The starting design was an antibody Fv directed at GrdX, a protein from Clostridia. Its heavy chain lay mainly along one target helix, while its light chain reached a neighbouring patch of loops and helices. All structures and binding outcomes described here were computed by a predictive model, not measured.

Target sequence: MQNTIVTNNPIVRDKYSENVLFIDGSVEQLLIKVRDLVHEGYELITHPLPASLRIMFSPYRSVIIGQKRGTADPLHVEIAEESVLKYKRQMSNREVDIKHNKDYQQIDLILLESALGDVTRV

Starting design: VH: QVQLQQSGAELVRPGASVTLSCKASGYTNTYYPIHWVKQTPVHGLEWIGTIFTGVDLDAYNQKFKGKAILTAGKSSSTAYMELRSLTSEDSAVYYCTGIEKSVVYWGQGTLVTVSA VL: DVVMTQTPLSLPVSLGDQASISCRSSQSFLLPDGKSSIHWYLQKPGQSPNLLIYKASERFSGVPDRFSGSGSGTDFTLKISRVEAEDLGVYFCSQIFEEPFTFGGGTKLEIK

Co-folded model of the target and the binder:
Amino acid sequence: MQNTIVTNNPIVRDKYSENVLFIDGSVEQLLIKVRDLVHEGYELITHPLPASLRIMFSPYRSVIIGQKRGTADPLHVEIAEESVLKYKRQMSNREVDIKHNKDYQQIDLILLESALGDVTRV
Amino acid sequence: QVQLQQSGAELVRPGASVTLSCKASGYTNTYYPIHWVKQTPVHGLEWIGTIFTGVDLDAYNQKFKGKAILTAGKSSSTAYMELRSLTSEDSAVYYCTGIEKSVVYWGQGTLVTVSA
Amino acid sequence: DVVMTQTPLSLPVSLGDQASISCRSSQSFLLPDGKSSIHWYLQKPGQSPNLLIYKASERFSGVPDRFSGSGSGTDFTLKISRVEAEDLGVYFCSQIFEEPFTFGGGTKLEIK
């Protein structure tokens, strides 16, 4: 397996331990780390942001990245950079919803596992 | 393969409420989102909102906040949508949909007719 | 809200004709794999919508190869190489990239 799960979600870390880069921090810090890894040449496999604004308030996020390749992929750089900017804009006057932590952990796992099912095993 | 079975047609009076159901089967994930969609000739297809089965989270299109209330049974694979304070504008076909592996599946639809 | 604009609203054809339906979005839906998160559905008379094409170009299981999807950025096209009677109905494009999820207004494919 050459893909890595970048996550701040402890139930994802515990379930996928060998393939995890754990971020002990916020979703914003996680998105910045993903952006930086993409600039270093890692492939972006899943989109860093969820479709749902309600899920964007989650304290948890998981993003799949691939192998480090030669130069950074311009499309992946664009997606990763826009994801950080969009997150900051959407959260500028809002707070992370910590009241539903357990549910958000489960939702993040569900979304991650849906994405893993779509990705061809290499 | 995912299958979604919806409850039968409803004929209701203005001002009443109605609850529609959507039973899901064939999901490989234990927890999954169920979306609700309204269809009318005037507005076409409109997303109402989403309920995640197995967890206490929902999301609504702001247009339908207060009109629709989404819930799910914890021990069943059934999602529910309550439509409140019905008017003629609520007469429509209502669909539930599900997503697995980036593929969207649709229920057969439930016709709601609001008539005096 | 992402606006999905479909044209034409009505597309009369003869059986065996090629048909082409356009969907334009107010923003792009690019995914890391270079595909776009736009889907096409057919709603036959009296039925619910059924998935035809996902991610702009991927045929759903069991969909005949006379259906093809293409496009990128904000402009997308569904083509039917030879229209059959079972293809008649209303075609919708949709996006599930960003809430609120939105749909095109529909294109009615009908016999001349």

Numbering runs sequentially along each chain, not by an antibody scheme. Heavy-chain Tyr31, Phe52, Val55 and Leu57 covered the target's surface from His100 to Ile110, and heavy-chain Asp58 paired with its Arg54. Light-chain CDR-L1 lay against the target's Leu44 to His47, Leu75, His76 and Ile79, while CDR-L3 met its His47, Ala51, Ser52 and Lys86. Each round edited the template, meaning the best design up to that point.

Round one assessed heavy-chain Lys101 to Asn, in CDR-H3; the binder was predicted to perform like the template. The lysine had only grazed the target's Ser114 and Asp118, and the asparagine grazed Ser114 alone. The positive charge apparently contributed little, and the template was unchanged.

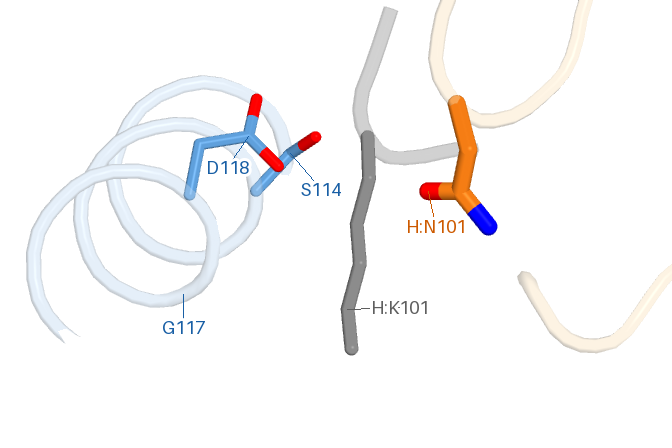
Heavy-chain Lys101 to Asn near target Ser114, Gly117 and Asp118, with the old side chain in gray, the new in orange and target residues in blue. These views use one predicted model apiece and draw its polar contacts as dashes; the text follows the consensus of the predictions, so the two can differ.

In round two, the model suggested that heavy-chain Leu57 to Pro severely hindered recognition of the target. This CDR-H2 leucine had packed against the target's His100, Asp103, Tyr104 and Ile107, and the variant could not be placed reliably. Proline probably lacked the reach to cover that surface and may have distorted the loop. Leucine stayed.

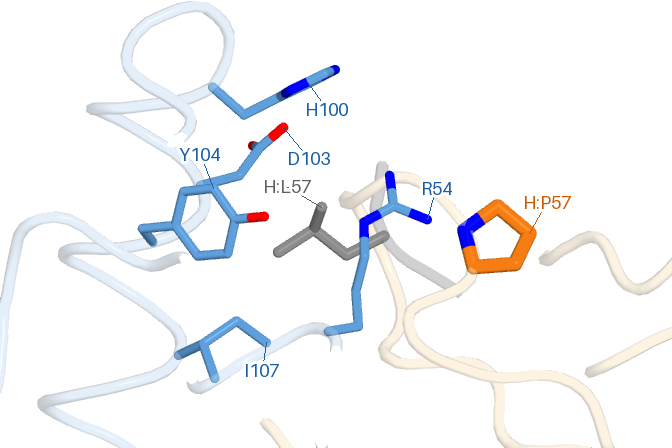
Heavy-chain Leu57 to Pro, overlaid on the earlier pose, with target Arg54, His100, Asp103, Tyr104 and Ile107.

After light-chain Glu99 to Lys in round three, the binder was predicted to hold the target far more loosely than the template did. The CDR-L3 glutamate had made a backbone-to-backbone hydrogen bond with the target's Ala51, and had both packed against and hydrogen-bonded to its Ser52. No dependable pose emerged with lysine, whose amine cannot accept hydrogen bonds as a carboxylate does. The edit was dropped.

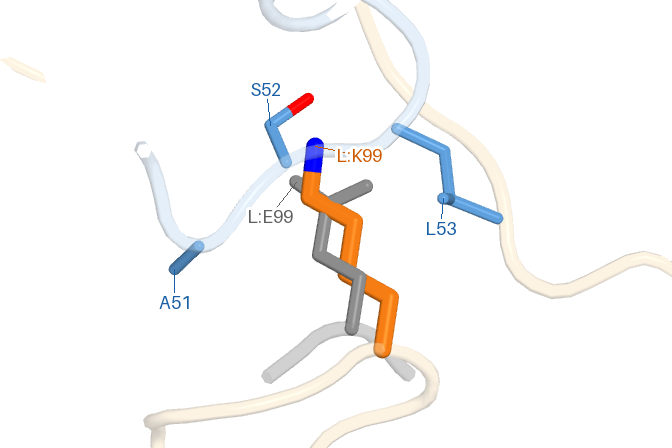
Light-chain Glu99 to Lys, overlaid on the earlier pose, with target Ala51, Ser52 and Leu53.

Round four assessed light-chain Pro32 to Gly; the predicted performance fell far below the template's. This CDR-L1 proline had nestled among the target's Leu44, Ile45, Thr46, His47 and Ile79, with a backbone hydrogen bond to His76. The glycine variant's pose was uncertain, plausibly because it lost both the ring's packing surface and its rigidity. Proline remained.

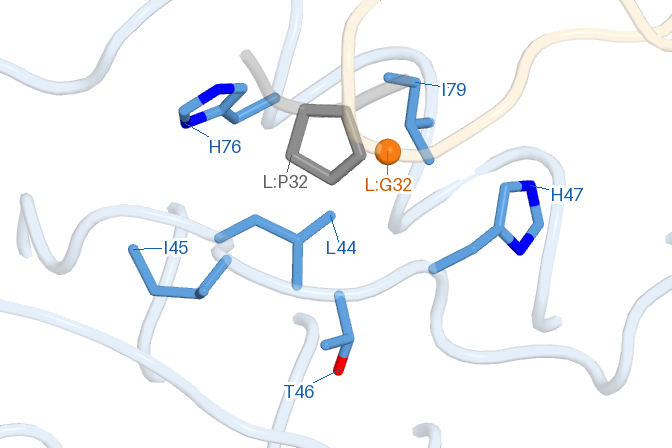
Light-chain Pro32 to Gly with target Leu44, Ile45, Thr46, His47, His76 and Ile79.

In round five, the model indicated that light-chain Gly34 to Tyr hindered recognition. The glycine had just brushed the target's Leu75, whereas the tyrosine found no stable contact and the binder shifted. Light-chain Leu31 moved onto the target's Leu44, His47 and Ile79, but light-chain Pro32 lost Thr46, and heavy-chain Val55 and Leu57 lost Ile107 and Asp103, respectively. The loop may have needed glycine's small size or backbone freedom, and the edit was discarded.

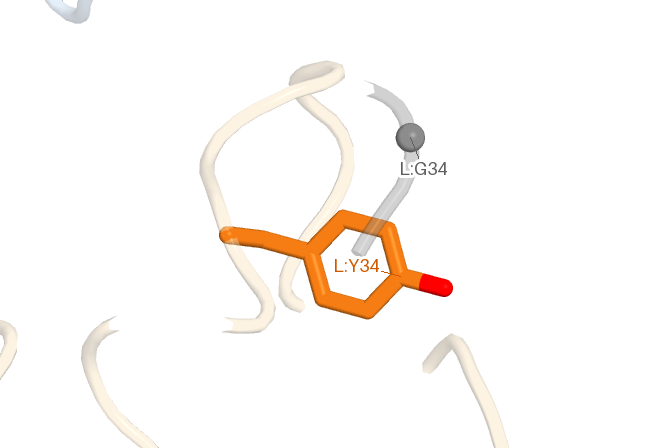
Light-chain Gly34 to Tyr, with the old binder overlaid on the new pose and no target residue near enough to draw.

After heavy-chain Ser102 to Gly in round six, the modelled grip was about as tight as the template's. The CDR-H3 serine had hydrogen-bonded to the target's Asp118 through backbone and side chain, while glycine scarcely reached it. Those bonds seemed to add little, as often happens where water can substitute. The template kept its serine.

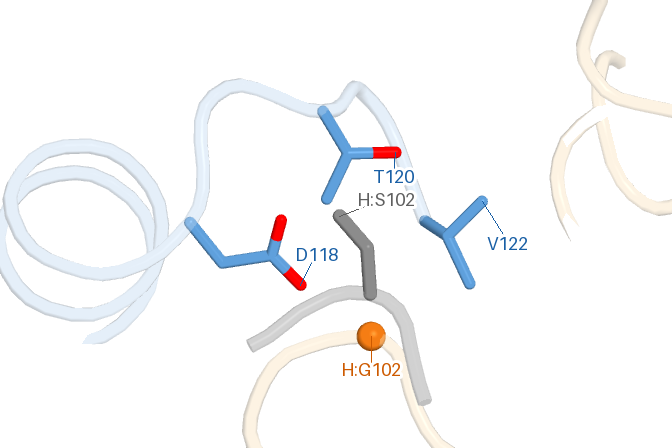
Heavy-chain Ser102 to Gly with target Asp118, Thr120 and Val122.

Round seven assessed light-chain Glu98 to Arg, in CDR-L3; the binder was predicted to underperform the template. The glutamate had formed a salt bridge with the target's Lys86, and arginine put a positive charge beside that lysine instead. Trading attraction for repulsion was the likely cause, and glutamate was retained.

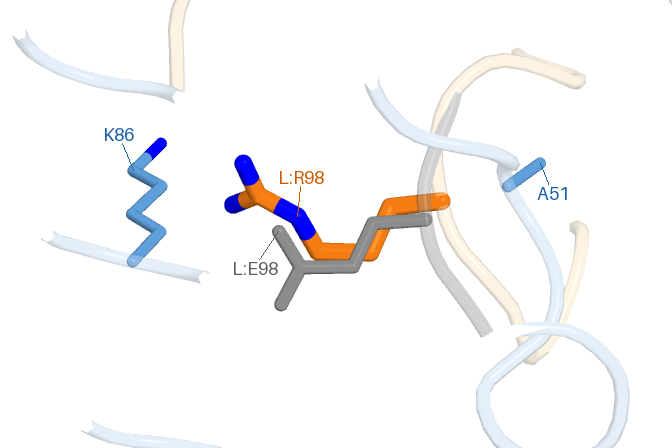
Light-chain Glu98 to Arg with target Ala51 and Lys86.

In round eight, the model suggested that heavy-chain Asn29 to Tyr and Thr30 to Asn, made together in CDR-H1, enhanced recognition. Asn29 had only skimmed the target's Glu113, whereas the tyrosine packed against its Ser114. Position 30 had no lasting contact before or after. The ring's added surface offered a plausible explanation, but neither edit was tested alone. Both entered the template.

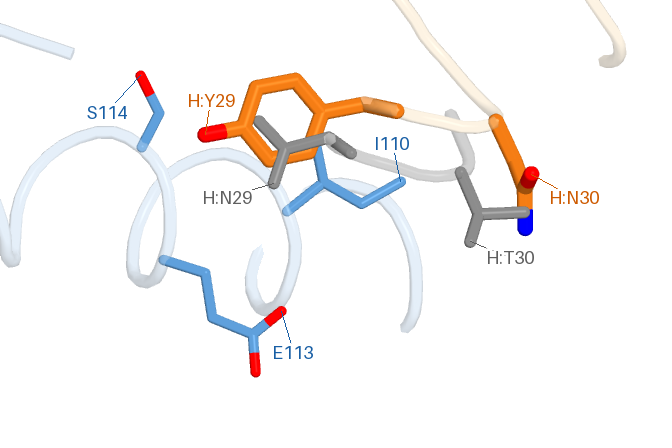
Heavy-chain Asn29 to Tyr and Thr30 to Asn with target Ile110, Glu113 and Ser114.

After light-chain Glu99 to Asn in round nine, the binder was expected to hold on far more loosely than the new template. Asparagine preserved the backbone bond to the target's Ala51 and the packing on Ser52, but lost the hydrogen bond that glutamate now made to the backbone of Leu53. Taken with the lysine result, this suggested a need for glutamate's combination of reach and negative charge. Glutamate stayed.

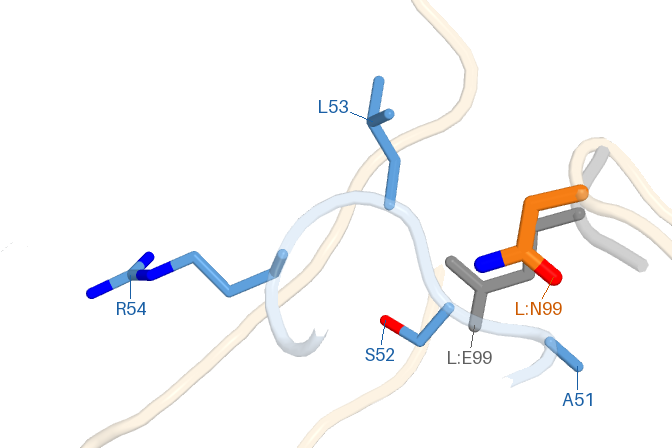
Light-chain Glu99 to Asn with target Ala51, Ser52, Leu53 and Arg54.

Round ten assessed light-chain Asp33 to Ile, in CDR-L1; the binder fell well short of the template in the prediction. The aspartate had rested on the target's Val119, while isoleucine packed against Thr46, Ala115 and Asp118 in a shifted pose. Light-chain Pro32 lost the target's Leu44, Thr46 and His47 as light-chain Leu31 moved onto Leu44, His47 and His76. The new hydrophobic contacts apparently could not make up for unseating the proline, and the edit was set aside.

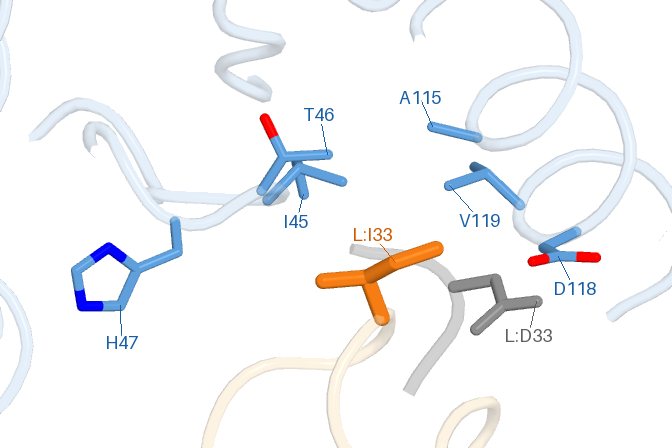
Light-chain Asp33 to Ile, with the old binder overlaid on the new pose, beside target Ile45, Thr46, His47, Ala115, Asp118 and Val119.

In round eleven, the model indicated that heavy-chain Val55 to Pro enhanced recognition. The valine had packed against the target's Asp103 and Ile107, and proline kept only Asp103. However, heavy-chain Tyr31 gained packing on both and a hydrogen bond to Asp103. Proline may have stiffened CDR-H2 in a shape that let the tyrosine settle against the helix. This variant became the template.

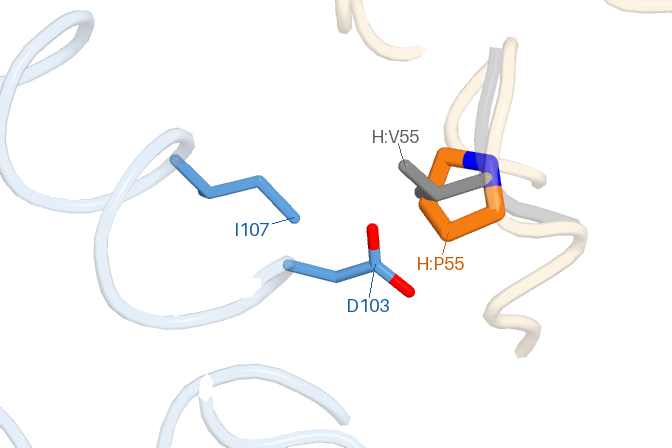
Heavy-chain Val55 to Pro with target Asp103 and Ile107.

After light-chain Pro32 to Trp in round twelve, the predicted hold was much looser than the template's. The tryptophan lay against the target's Ala115, Asp118 and Val119, away from the proline's niche, which light-chain Leu31 partly took over. As the pose shifted, heavy-chain Trp47 lost the target's Leu53, heavy-chain Ala59 lost Arg54, and the salt bridge from heavy-chain Asp58 to Arg54 broke. With glycine also disfavored, the niche seemed to need a compact, rigid residue. Proline was kept.

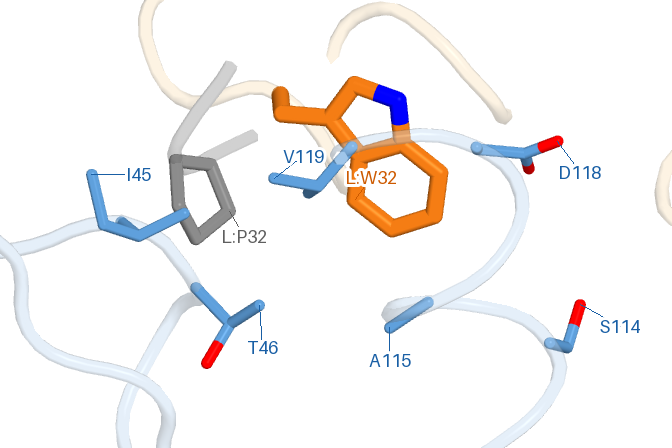
Light-chain Pro32 to Trp, with the old binder overlaid on the new pose, beside target Ile45, Thr46, Ser114, Ala115, Asp118 and Val119.

Round thirteen assessed light-chain Phe29 to Leu, in CDR-L1; the binder was predicted to outperform the template. Neither side chain touched the target consistently. Elsewhere, heavy-chain Pro55 gained packing on the target's Ile107, and heavy-chain Tyr31 lost its contacts with Asp103. These changes did not explain the gain, which may have arisen within the antibody. The edit was carried forward.

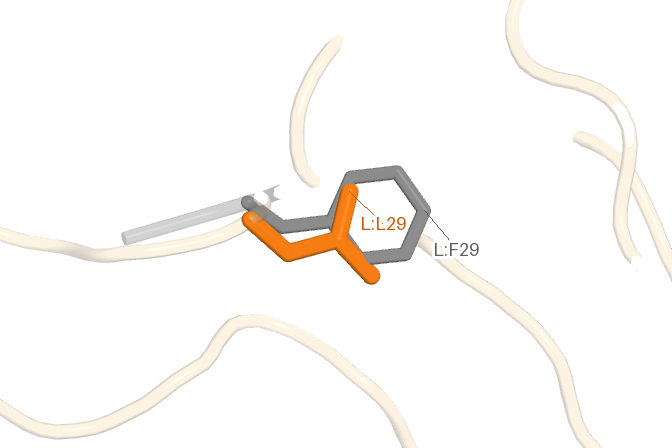
Light-chain Phe29 to Leu, with no target residue near enough to draw.

In round fourteen, the model suggested that heavy-chain Asp58 to Arg, in CDR-H2, hindered recognition. The backbone hydrogen bond to the target's Arg54 survived, but the salt bridge to it disappeared. The acidic side chain therefore seemed to contribute beyond the backbone bond, and aspartate remained.

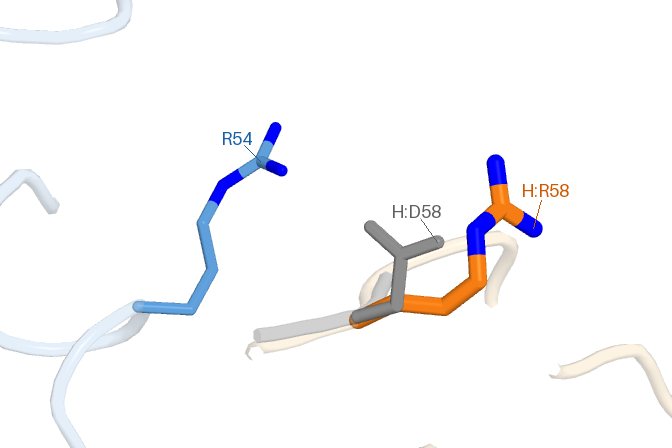
Heavy-chain Asp58 to Arg with target Arg54.

After heavy-chain Tyr29 to Trp and Asp58 to Met in round fifteen, the binder was predicted to hold on more loosely than the template. Tyr29 had by then packed against the target's Ile110, Glu113 and Ser114 and hydrogen-bonded to the Glu113 backbone; tryptophan made no persistent contact. Methionine kept the backbone bond to the target's Arg54 but could not form the salt bridge. Heavy-chain Tyr31 regained the target's Asp103 and heavy-chain Tyr32 reached Ile110, while heavy-chain Pro55 lost Ile107. Either edit could have been responsible, and neither was kept.

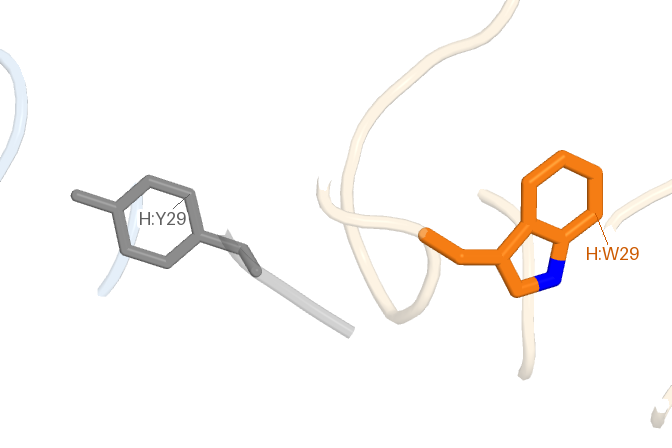
Heavy-chain Tyr29 to Trp, with the old binder overlaid on the new pose and no target residue near enough to draw.

Round sixteen assessed heavy-chain Leu57 to Lys; the predicted performance was far below the template's. Leucine had packed against the target's Arg54, His100 and Tyr104, and the lysine variant gave no trustworthy pose. Burying a positive charge near Arg54 was probably costly. As with proline, the result pointed to a need for leucine's hydrophobic bulk, and the template stood.

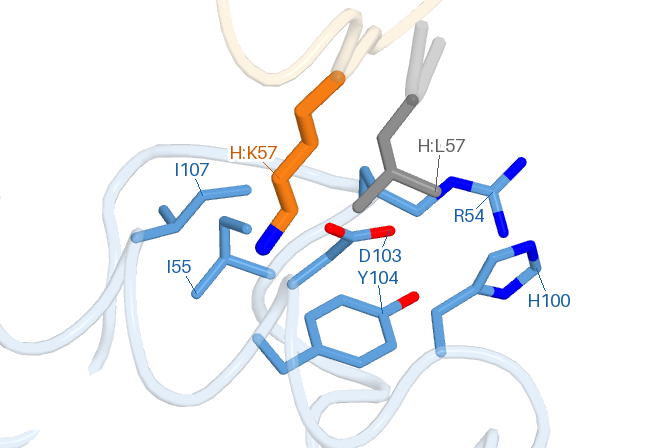
Heavy-chain Leu57 to Lys, overlaid on the earlier pose, with target Arg54, Ile55, His100, Asp103, Tyr104 and Ile107.

The best design overall came from round thirteen and carried heavy-chain Asn29 to Tyr, Thr30 to Asn and Val55 to Pro, together with light-chain Phe29 to Leu. It was predicted to bind far better than the starting design, with a confidently modelled interface.

Final design: VH: QVQLQQSGAELVRPGASVTLSCKASGYTYNYYPIHWVKQTPVHGLEWIGTIFTGPDLDAYNQKFKGKAILTAGKSSSTAYMELRSLTSEDSAVYYCTGIEKSVVYWGQGTLVTVSA VL: DVVMTQTPLSLPVSLGDQASISCRSSQSLLLPDGKSSIHWYLQKPGQSPNLLIYKASERFSGVPDRFSGSGSGTDFTLKISRVEAEDLGVYFCSQIFEEPFTFGGGTKLEIK

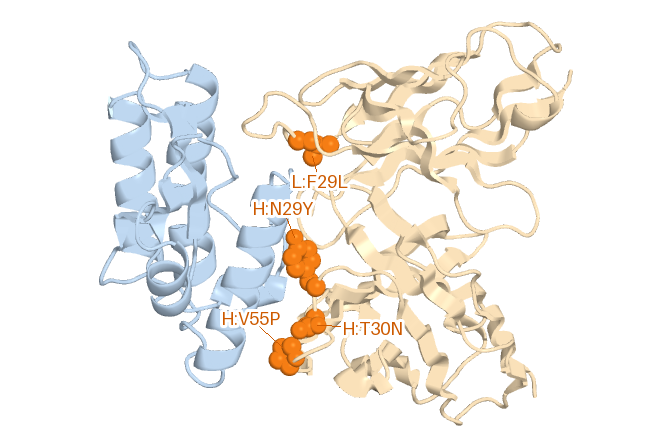
The whole final complex, with the target in pale blue, the binder in pale orange and side chains differing from the start as orange spheres.

Against this target, the predictions favored a compact proline at light-chain 32, seated among the target's Leu44 to His47 and Ile79, and a hydrophobic leucine at heavy-chain 57, against its Arg54, His100 and Tyr104. They also favored acidic side chains: glutamate at light-chain 99 for the target's Ala51 to Leu53, glutamate at light-chain 98 for its Lys86 and Arg121, and aspartate at heavy-chain 58 for its Arg54. Along the target's helix from Asp103 to Ser114, they preferred proline at heavy-chain 55 and tyrosine at heavy-chain 29, the latter tested only alongside Asn30. Leucine was preferred at light-chain 29 without direct contact, while heavy-chain 101 and 102 tolerated the smaller residues tried. The changes to avoid, by these predictions, were positive charges at the acidic positions or heavy-chain 57, proline at heavy-chain 57, a shorter neutral residue at light-chain 99, glycine at light-chain 32, and bulky hydrophobic residues at light-chain 32 to 34, which shifted the whole pose.